# Editing a minibinder against an HNH endonuclease

The target is an HNH endonuclease from Enterobacterales, possibly a single domain of it.

Target sequence: MKANKGRDDLPISRIRELFSYDPNTGELVWKERSAETFKSKAGYVNFMREFCGKSAGAVSNRGYLRLKIQERSYLSHRVIWALFYGEWPSAEIDHINGVKTDNRILNLRNVPMLENERNKSRPENNTSGYIGVWYRKDKDLWQAAIRANGVRYHLGYHETPELAYAARLKKQKELGFHENHGR

Starting binder: MSKKEQLRKVVEAIRRLRAIENGLLPVKGSKERAKARKDAKKRMIELAKKFPKYAETLEAYLN

Co-folded model of the target and the binder:
Amino acid sequence: MKANKGRDDLPISRIRELFSYDPNTGELVWKERSAETFKSKAGYVNFMREFCGKSAGAVSNRGYLRLKIQERSYLSHRVIWALFYGEWPSAEIDHINGVKTDNRILNLRNVPMLENERNKSRPENNTSGYIGVWYRKDKDLWQAAIRANGVRYHLGYHETPELAYAARLKKQKELGFHENHGR
Amino acid sequence: MSKKEQLRKVVEAIRRLRAIENGLLPVKGSKERAKARKDAKKRMIELAKKFPKYAETLEAYLN
Repeated sequence: MKANKGRDDLPISRIRELFSYDPNTGELVWKERSAETFKSKAGYVNFMREFCGKSAGAVSNRGYLRLKIQERSYLSHRVIWALFYGEWPSAEIDHINGVKTDNRILNLRNVPMLENERNKSRPENNTSGYIGVWYRKDKDLWQAAIRANGVRYHLGYHETPELAYAARLKKQKELGFHENHGR
Repeated sequence: MSKKEQLRKVVEAIRRLRAIENGLLPVKGSKERAKARKDAKKRMIELAKKFPKYAETLEAYLN
């Protein structure tokens, strides 16, 4: 059985070996690779000549940038999400400004098919790419939480995932400080 | 500078640091990556001084 559309199981460490990415420009570039990672010397020579150090991806018929990795096609914006956040997106990626080739991280959002059902199961592993941070569609804001000592601390609503995660980091430090006080 | 633009600068600096720590820069060696990390952290310290409203946010990522 062929399951091409479900193949986002390429290891994150592997794609981080293949690509560099600038989140503020959106540029995705093929990294240098050692010859040992290729099936043949001819393949290595061709990669070093044609790809290494150059912009990755080609515009598809639907206007998105696509990559070919080991003869399989990937959407560049999904690979970029995985590179930057460290896990594959759970849902479709949308381009906020409508420009399908603008893959700056600020222009990518994980489309909330999680609005009702996913919030119940695993808020700390939601679609934000930050542990303990998830989007609240009813508020158009990002919510943060952390669990410690059997207690779930709710850390408010924030304008960006980065602000929400900063609140989580601060609370984590405060909880560690309280437990280590005087020690 | 507007509140929206201040936030944008802060978030872009945080995202840049994350990219560096995840090995996403097109640099060839550990020394060049370490320098980029140091420069990115220095930028965030400067932003924390310039925009006190976001100082705690930026400090959370620096530690």

All structures and binding outcomes here are computed predictions, not measurements.

1. The K50E variant is predicted to bind less tightly than the running best, the starting design. This charge reversal lies in the binder's second helix, where neither side chain steadily touches the target. Binder Lys28 loses its salt bridge to target Glu32, but no direct contact explains the result.

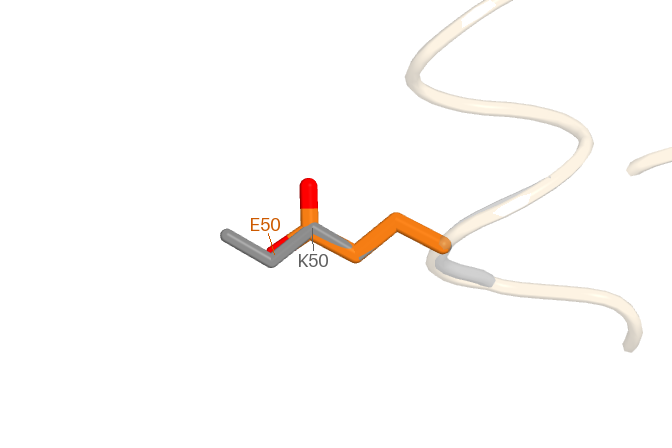
K50E, with the old binder laid onto the new pose and no target residue near enough to draw; close-ups show old side chains in gray, new ones in orange and target residues in blue. Each close-up shows one of several predicted models, with close polar atoms joined by dashes; the discussion ignores those that don't recur across predictions.

2. For V10I, the predicted outcome is a loss of affinity. Val10, in the binder's first helix, has no steady target contact, and isoleucine only grazes target Leu163. Binder Arg18, Asn22 and Leu24 each lose a contact, so the added bulk may shift how the binder sits.

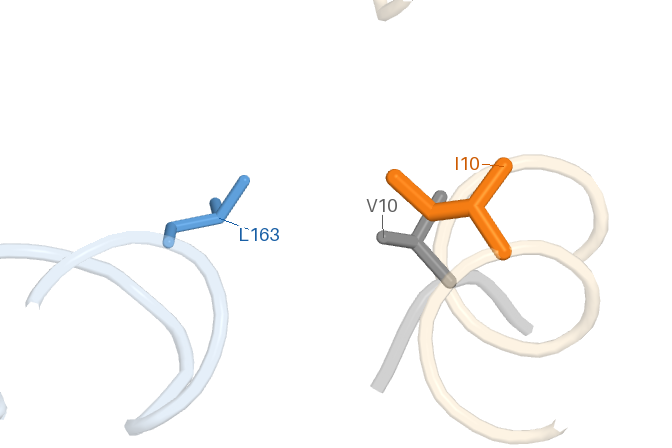
V10I beside target Leu163.

3. Compared with the running best, the binder carrying Y61L shows a large loss of predicted affinity. Tyr61, in the binder's third helix, hydrogen-bonds to the backbone of target Glu162 and packs against Glu162, Tyr165, Ala166 and Leu169. Leucine reaches only Tyr165 and Ala166. Tyrosine's broad ring and hydrogen bond probably both help anchor this helix.

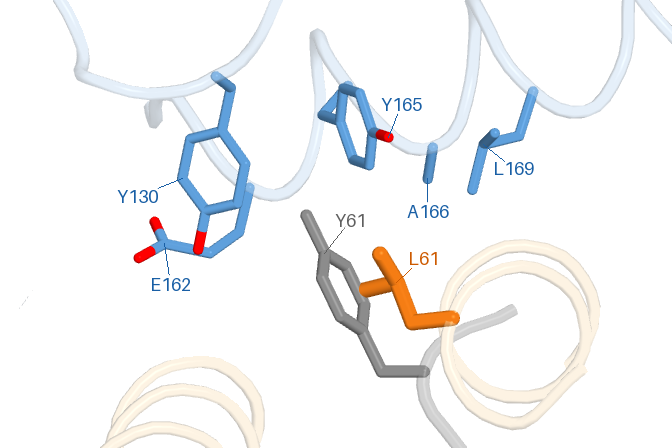
Y61L with target Tyr130, Glu162, Tyr165, Ala166 and Leu169.

4. The L24K+K28G+Y61S variant is expected to bind far less tightly than the running best. No reliable complex emerges, so its contacts are unknown. Binder Leu24, in a loop, normally rests against target Arg16, Tyr21, Leu83 and Phe84, a largely hydrophobic patch that likely suits lysine poorly. The variant also removes the binder's Lys28 charge and Tyr61 ring, so the causes cannot be separated.

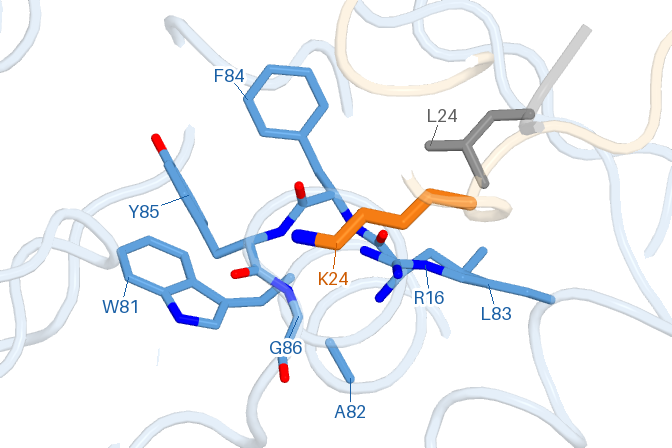
L24K laid onto the earlier design's pose, near target Arg16, Leu83 and Phe84.

5. For E12V+I14Y+K28Q, the prediction is a large drop in affinity. The binder's placement becomes uncertain. In the running best, its Glu12 touches target Asn24 and hydrogen-bonds to it through the backbone, while its Ile14 lies against target Glu162. Valine favors helices less, tyrosine needs more room, and glutamine cannot keep the salt bridge of binder Lys28. Any of these could contribute.

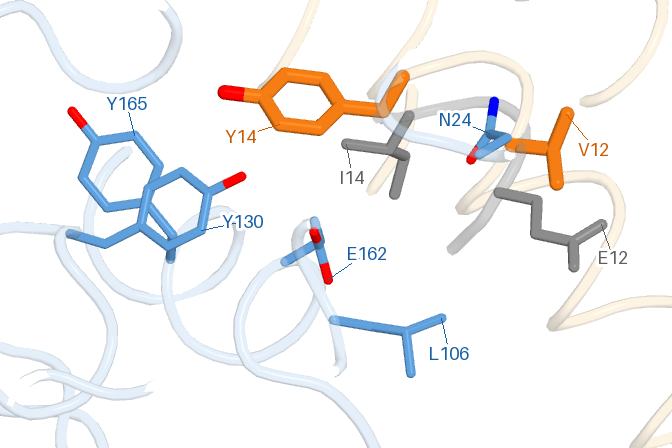
I14Y and E12V near target Asn24, Glu162 and Tyr165.

6. Against the running best, R15W+A19P+Y61W shows a steep fall in computed affinity. The prediction settles on no dependable binding mode. Binder Arg15 normally packs against target Pro23, Phe84, Ile105, Leu106 and Glu162, forming a salt bridge with the last, while binder Ala19 touches Pro23. Proline may distort the first helix, and either tryptophan may be too bulky.

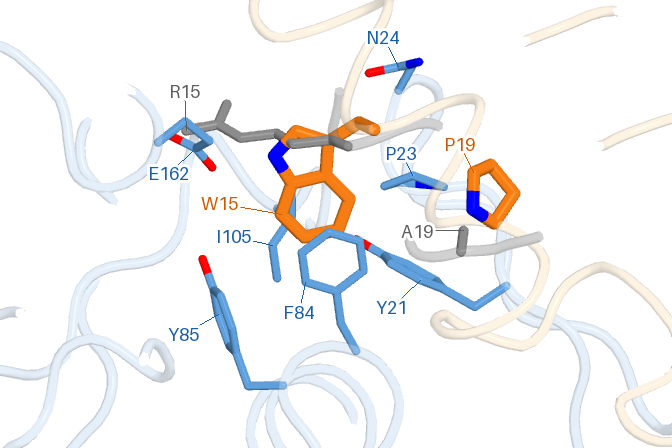
R15W and A19P laid onto the earlier design's pose, near target Pro23, Phe84 and Glu162.

7. The T57V variant is predicted to bind more weakly than the running best. Threonine and valine are similar in shape, and both pack from the third helix against target Leu163 and Ala166. Binder Leu25 gains contact with target Asp22, but binder Arg18, Asn22 and Leu24 each lose a contact. The local packing does not explain why removing the hydroxyl is unfavorable.

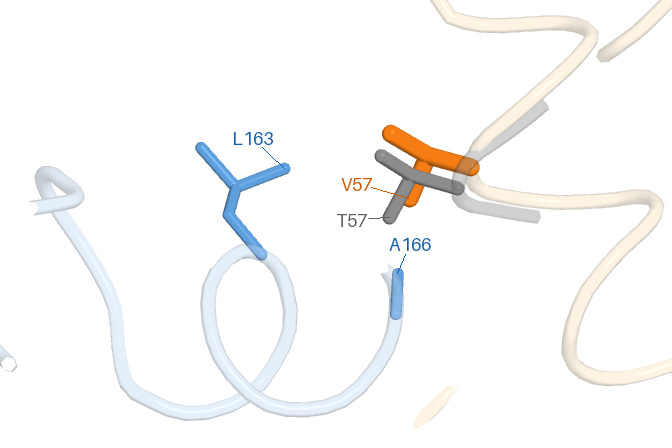
T57V against target Leu163 and Ala166.

8. For L7F+R18Q+N22L, the predicted outcome is a large loss of affinity. No trustworthy arrangement is found. In the running best's first helix, Leu7 touches target Glu159, Thr160 and Leu163, Arg18 hydrogen-bonds to the backbones of target Phe84 and Tyr85, and Asn22 bonds to that of Phe84. Glutamine is shorter than arginine and leucine's side chain cannot hydrogen-bond, so this network may break, though the larger Phe7 could also matter.

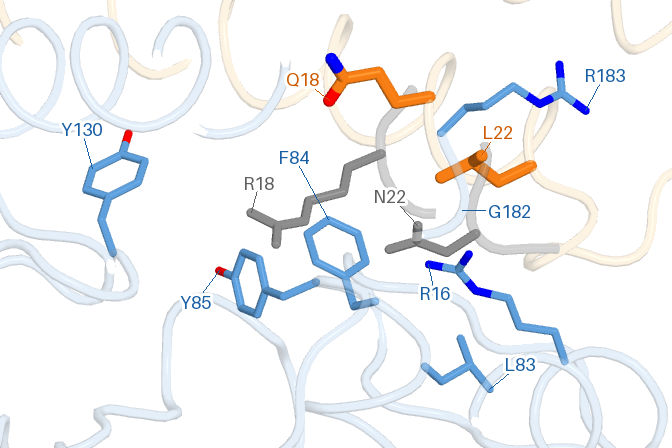
R18Q and N22L near target Arg16, Phe84 and Tyr85.

9. Compared with the running best, the binder carrying V11L shows a gain in predicted affinity. Like valine, leucine packs from the first helix against target Thr160 and Glu162, although binder Leu7 now lets go of Glu159 and Thr160. With no new partner, the benefit may come from leucine's longer reach or greater preference for helices. V11L is carried forward as the running best.

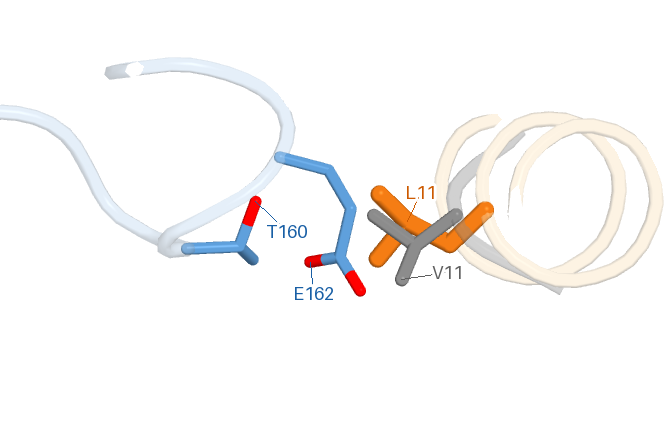
V11L against target Thr160 and Glu162.

10. The E12Q+L24F+A60G variant is expected to bind much less tightly than the running best. Binder Gln12 only brushes target Asn24, losing the hydrogen bond. Binder Phe24 keeps the backbone bond to target Tyr21 and contact with Leu83 and Phe84, but stops packing against Arg16 and Tyr21. Binder Ala60 touched target Ala166 and Leu169, whereas glycine scarcely reaches Leu169. Binder Arg18 also leaves target Tyr85. Contact thins at several sites, so no single edit can be blamed.

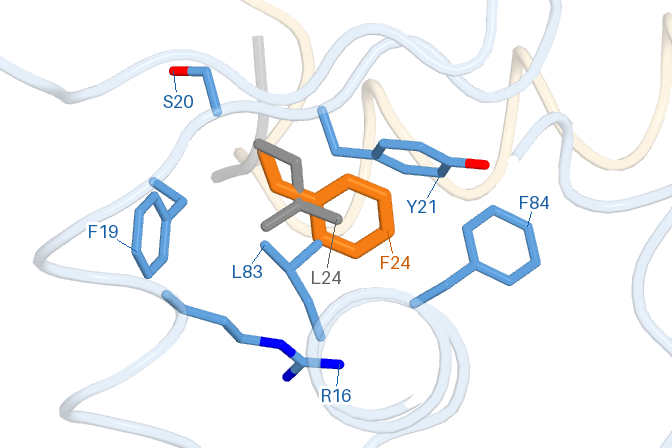
L24F among target Arg16, Tyr21, Leu83 and Phe84.

11. For L7Y+I14R+T57L, the prediction is a sharp decline in affinity. The complex cannot be modelled reliably. Binder Leu7 and Thr57 both normally touch target Leu163, and enlarging them together may crowd it. Arginine replacing binder Ile14 could in principle pair with target Glu162, but nothing shows that it does.

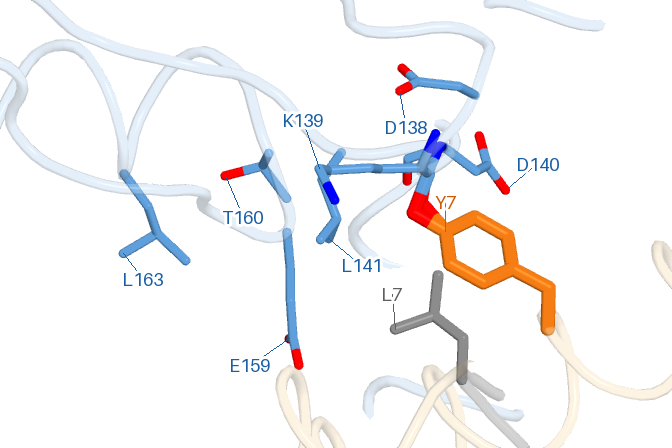
L7Y near target Glu159, Thr160 and Leu163.

12. Against the running best, L7F+R15D+T57Y shows a large loss of computed affinity. The binder's position is left unresolved. Aspartate replaces the binder's salt-bridging Arg15 with a negative charge that would likely repel target Glu162. The two new rings may also crowd target Leu163, so charge need not be the only cause.

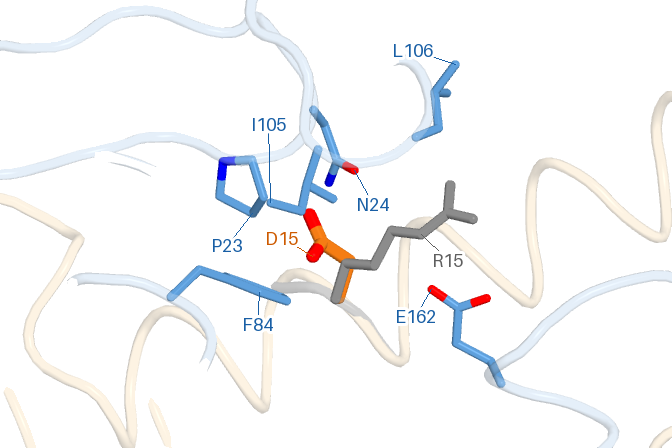
R15D laid onto the earlier design's pose, near target Phe84, Ile105 and Glu162.

13. The L11V+R15Q+Y61F variant is predicted to bind far more weakly than the running best. The restored binder Val11 touches only target Thr160. Binder Gln15 trades the salt bridge to target Glu162 for a hydrogen bond and stops packing against it and Leu106. Binder Phe61 gains target Tyr130 but loses Leu169 and, lacking a hydroxyl, the bond to Glu162's backbone. The combined loosening around Glu162 plausibly accounts for the result.

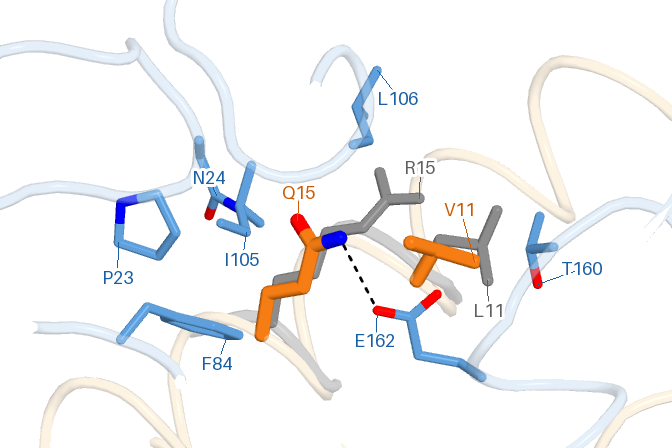
R15Q and L11V near target Leu106, Thr160 and Glu162.

14. For A19L+G23Q+A60S, the predicted outcome is a large drop in affinity. No credible docking emerges. All three edits enlarge small binder residues that meet the target: Ala19 at Pro23, Ala60 at Ala166 and Leu169, and Gly23, whose backbone hydrogen-bonds to Lys31. These spots may have little spare room, or the loop may need glycine's flexibility.

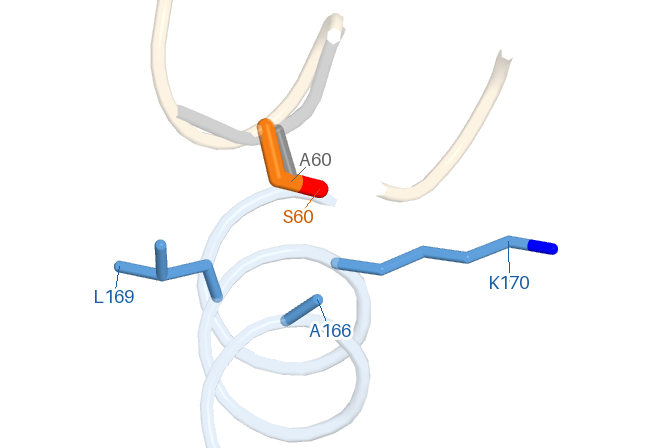
A60S laid onto the earlier design's pose, near target Ala166, Leu169 and Lys170.

15. Compared with the running best, the binder carrying R8K+R15H+V27L shows a gain in predicted affinity. Binder His15 keeps arginine's packing against target Pro23, Phe84, Ile105, Leu106 and Glu162, with a hydrogen bond to Glu162 replacing the salt bridge. Binder positions 8 and 27 had no steady target contact; Leu27 still has none, and Lys8 sits near the like-charged target Arg104. Binder Leu11 gains target Leu106 and binder Leu25 gains target Asp22, while binder Ile14 and Asn22 each lose a contact. Histidine may fit its site well, but its contribution is not isolated. All three edits are carried forward.

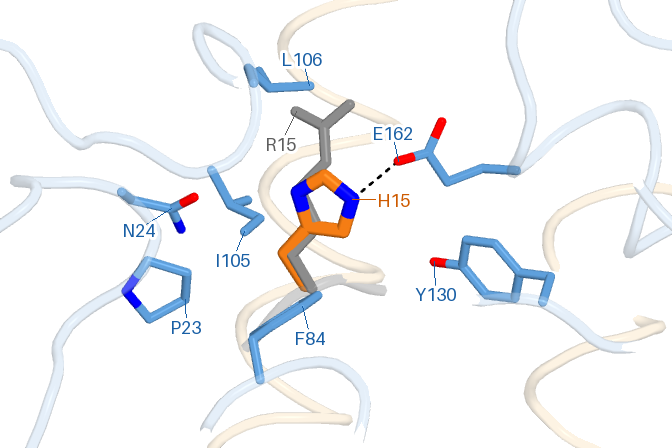
R15H among target Pro23, Phe84, Ile105, Leu106 and Glu162.

The best design overall is R8K+V11L+R15H+V27L. Its interface is modelled with confidence, and it is predicted to bind far more tightly than the starting design.

Final binder: MSKKEQLKKVLEAIHRLRAIENGLLPLKGSKERAKARKDAKKRMIELAKKFPKYAETLEAYLN

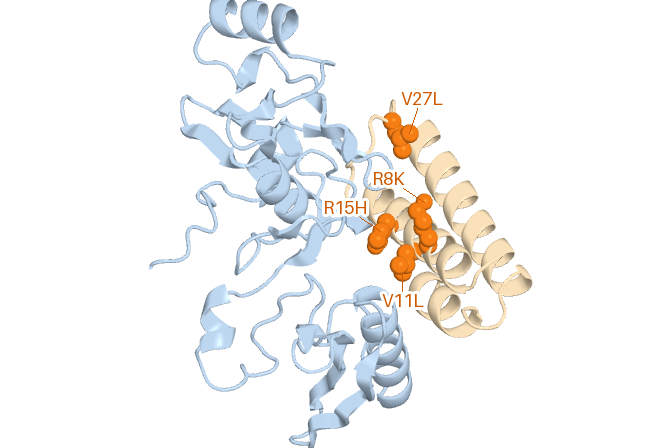
The final complex, with the target pale blue, the binder pale orange and side chains that differ from the start as orange spheres.

## What the predictions favor against this target

Target Glu162 is a hub for two binder helices. Around it, the predictions favor leucine over valine at binder position 11 and tyrosine at 61, which combines broad packing with a hydrogen bond. Position 15 appears to want a side chain that covers the hydrophobic patch of target Pro23, Phe84, Ile105 and Leu106 while bonding to Glu162. Histidine and arginine both do so, and a salt bridge is not essential.

Elsewhere, the best design keeps Arg18 bonded to the backbones of target Phe84 and Tyr85, Leu24 against target Leu83 and Phe84, and Glu56 paired with target Lys170. Its Leu7 and Thr57 rest on target Leu163, and its Ala19, Gly23 and Ala60 stay small.

The single edits argue against Ile10, Glu50, Val57 and Leu61 in the binder. Rings at binder position 7, proline in the first helix, an acid at 15 and larger residues at the small positions also look unfavorable, though that evidence comes only from combined edits.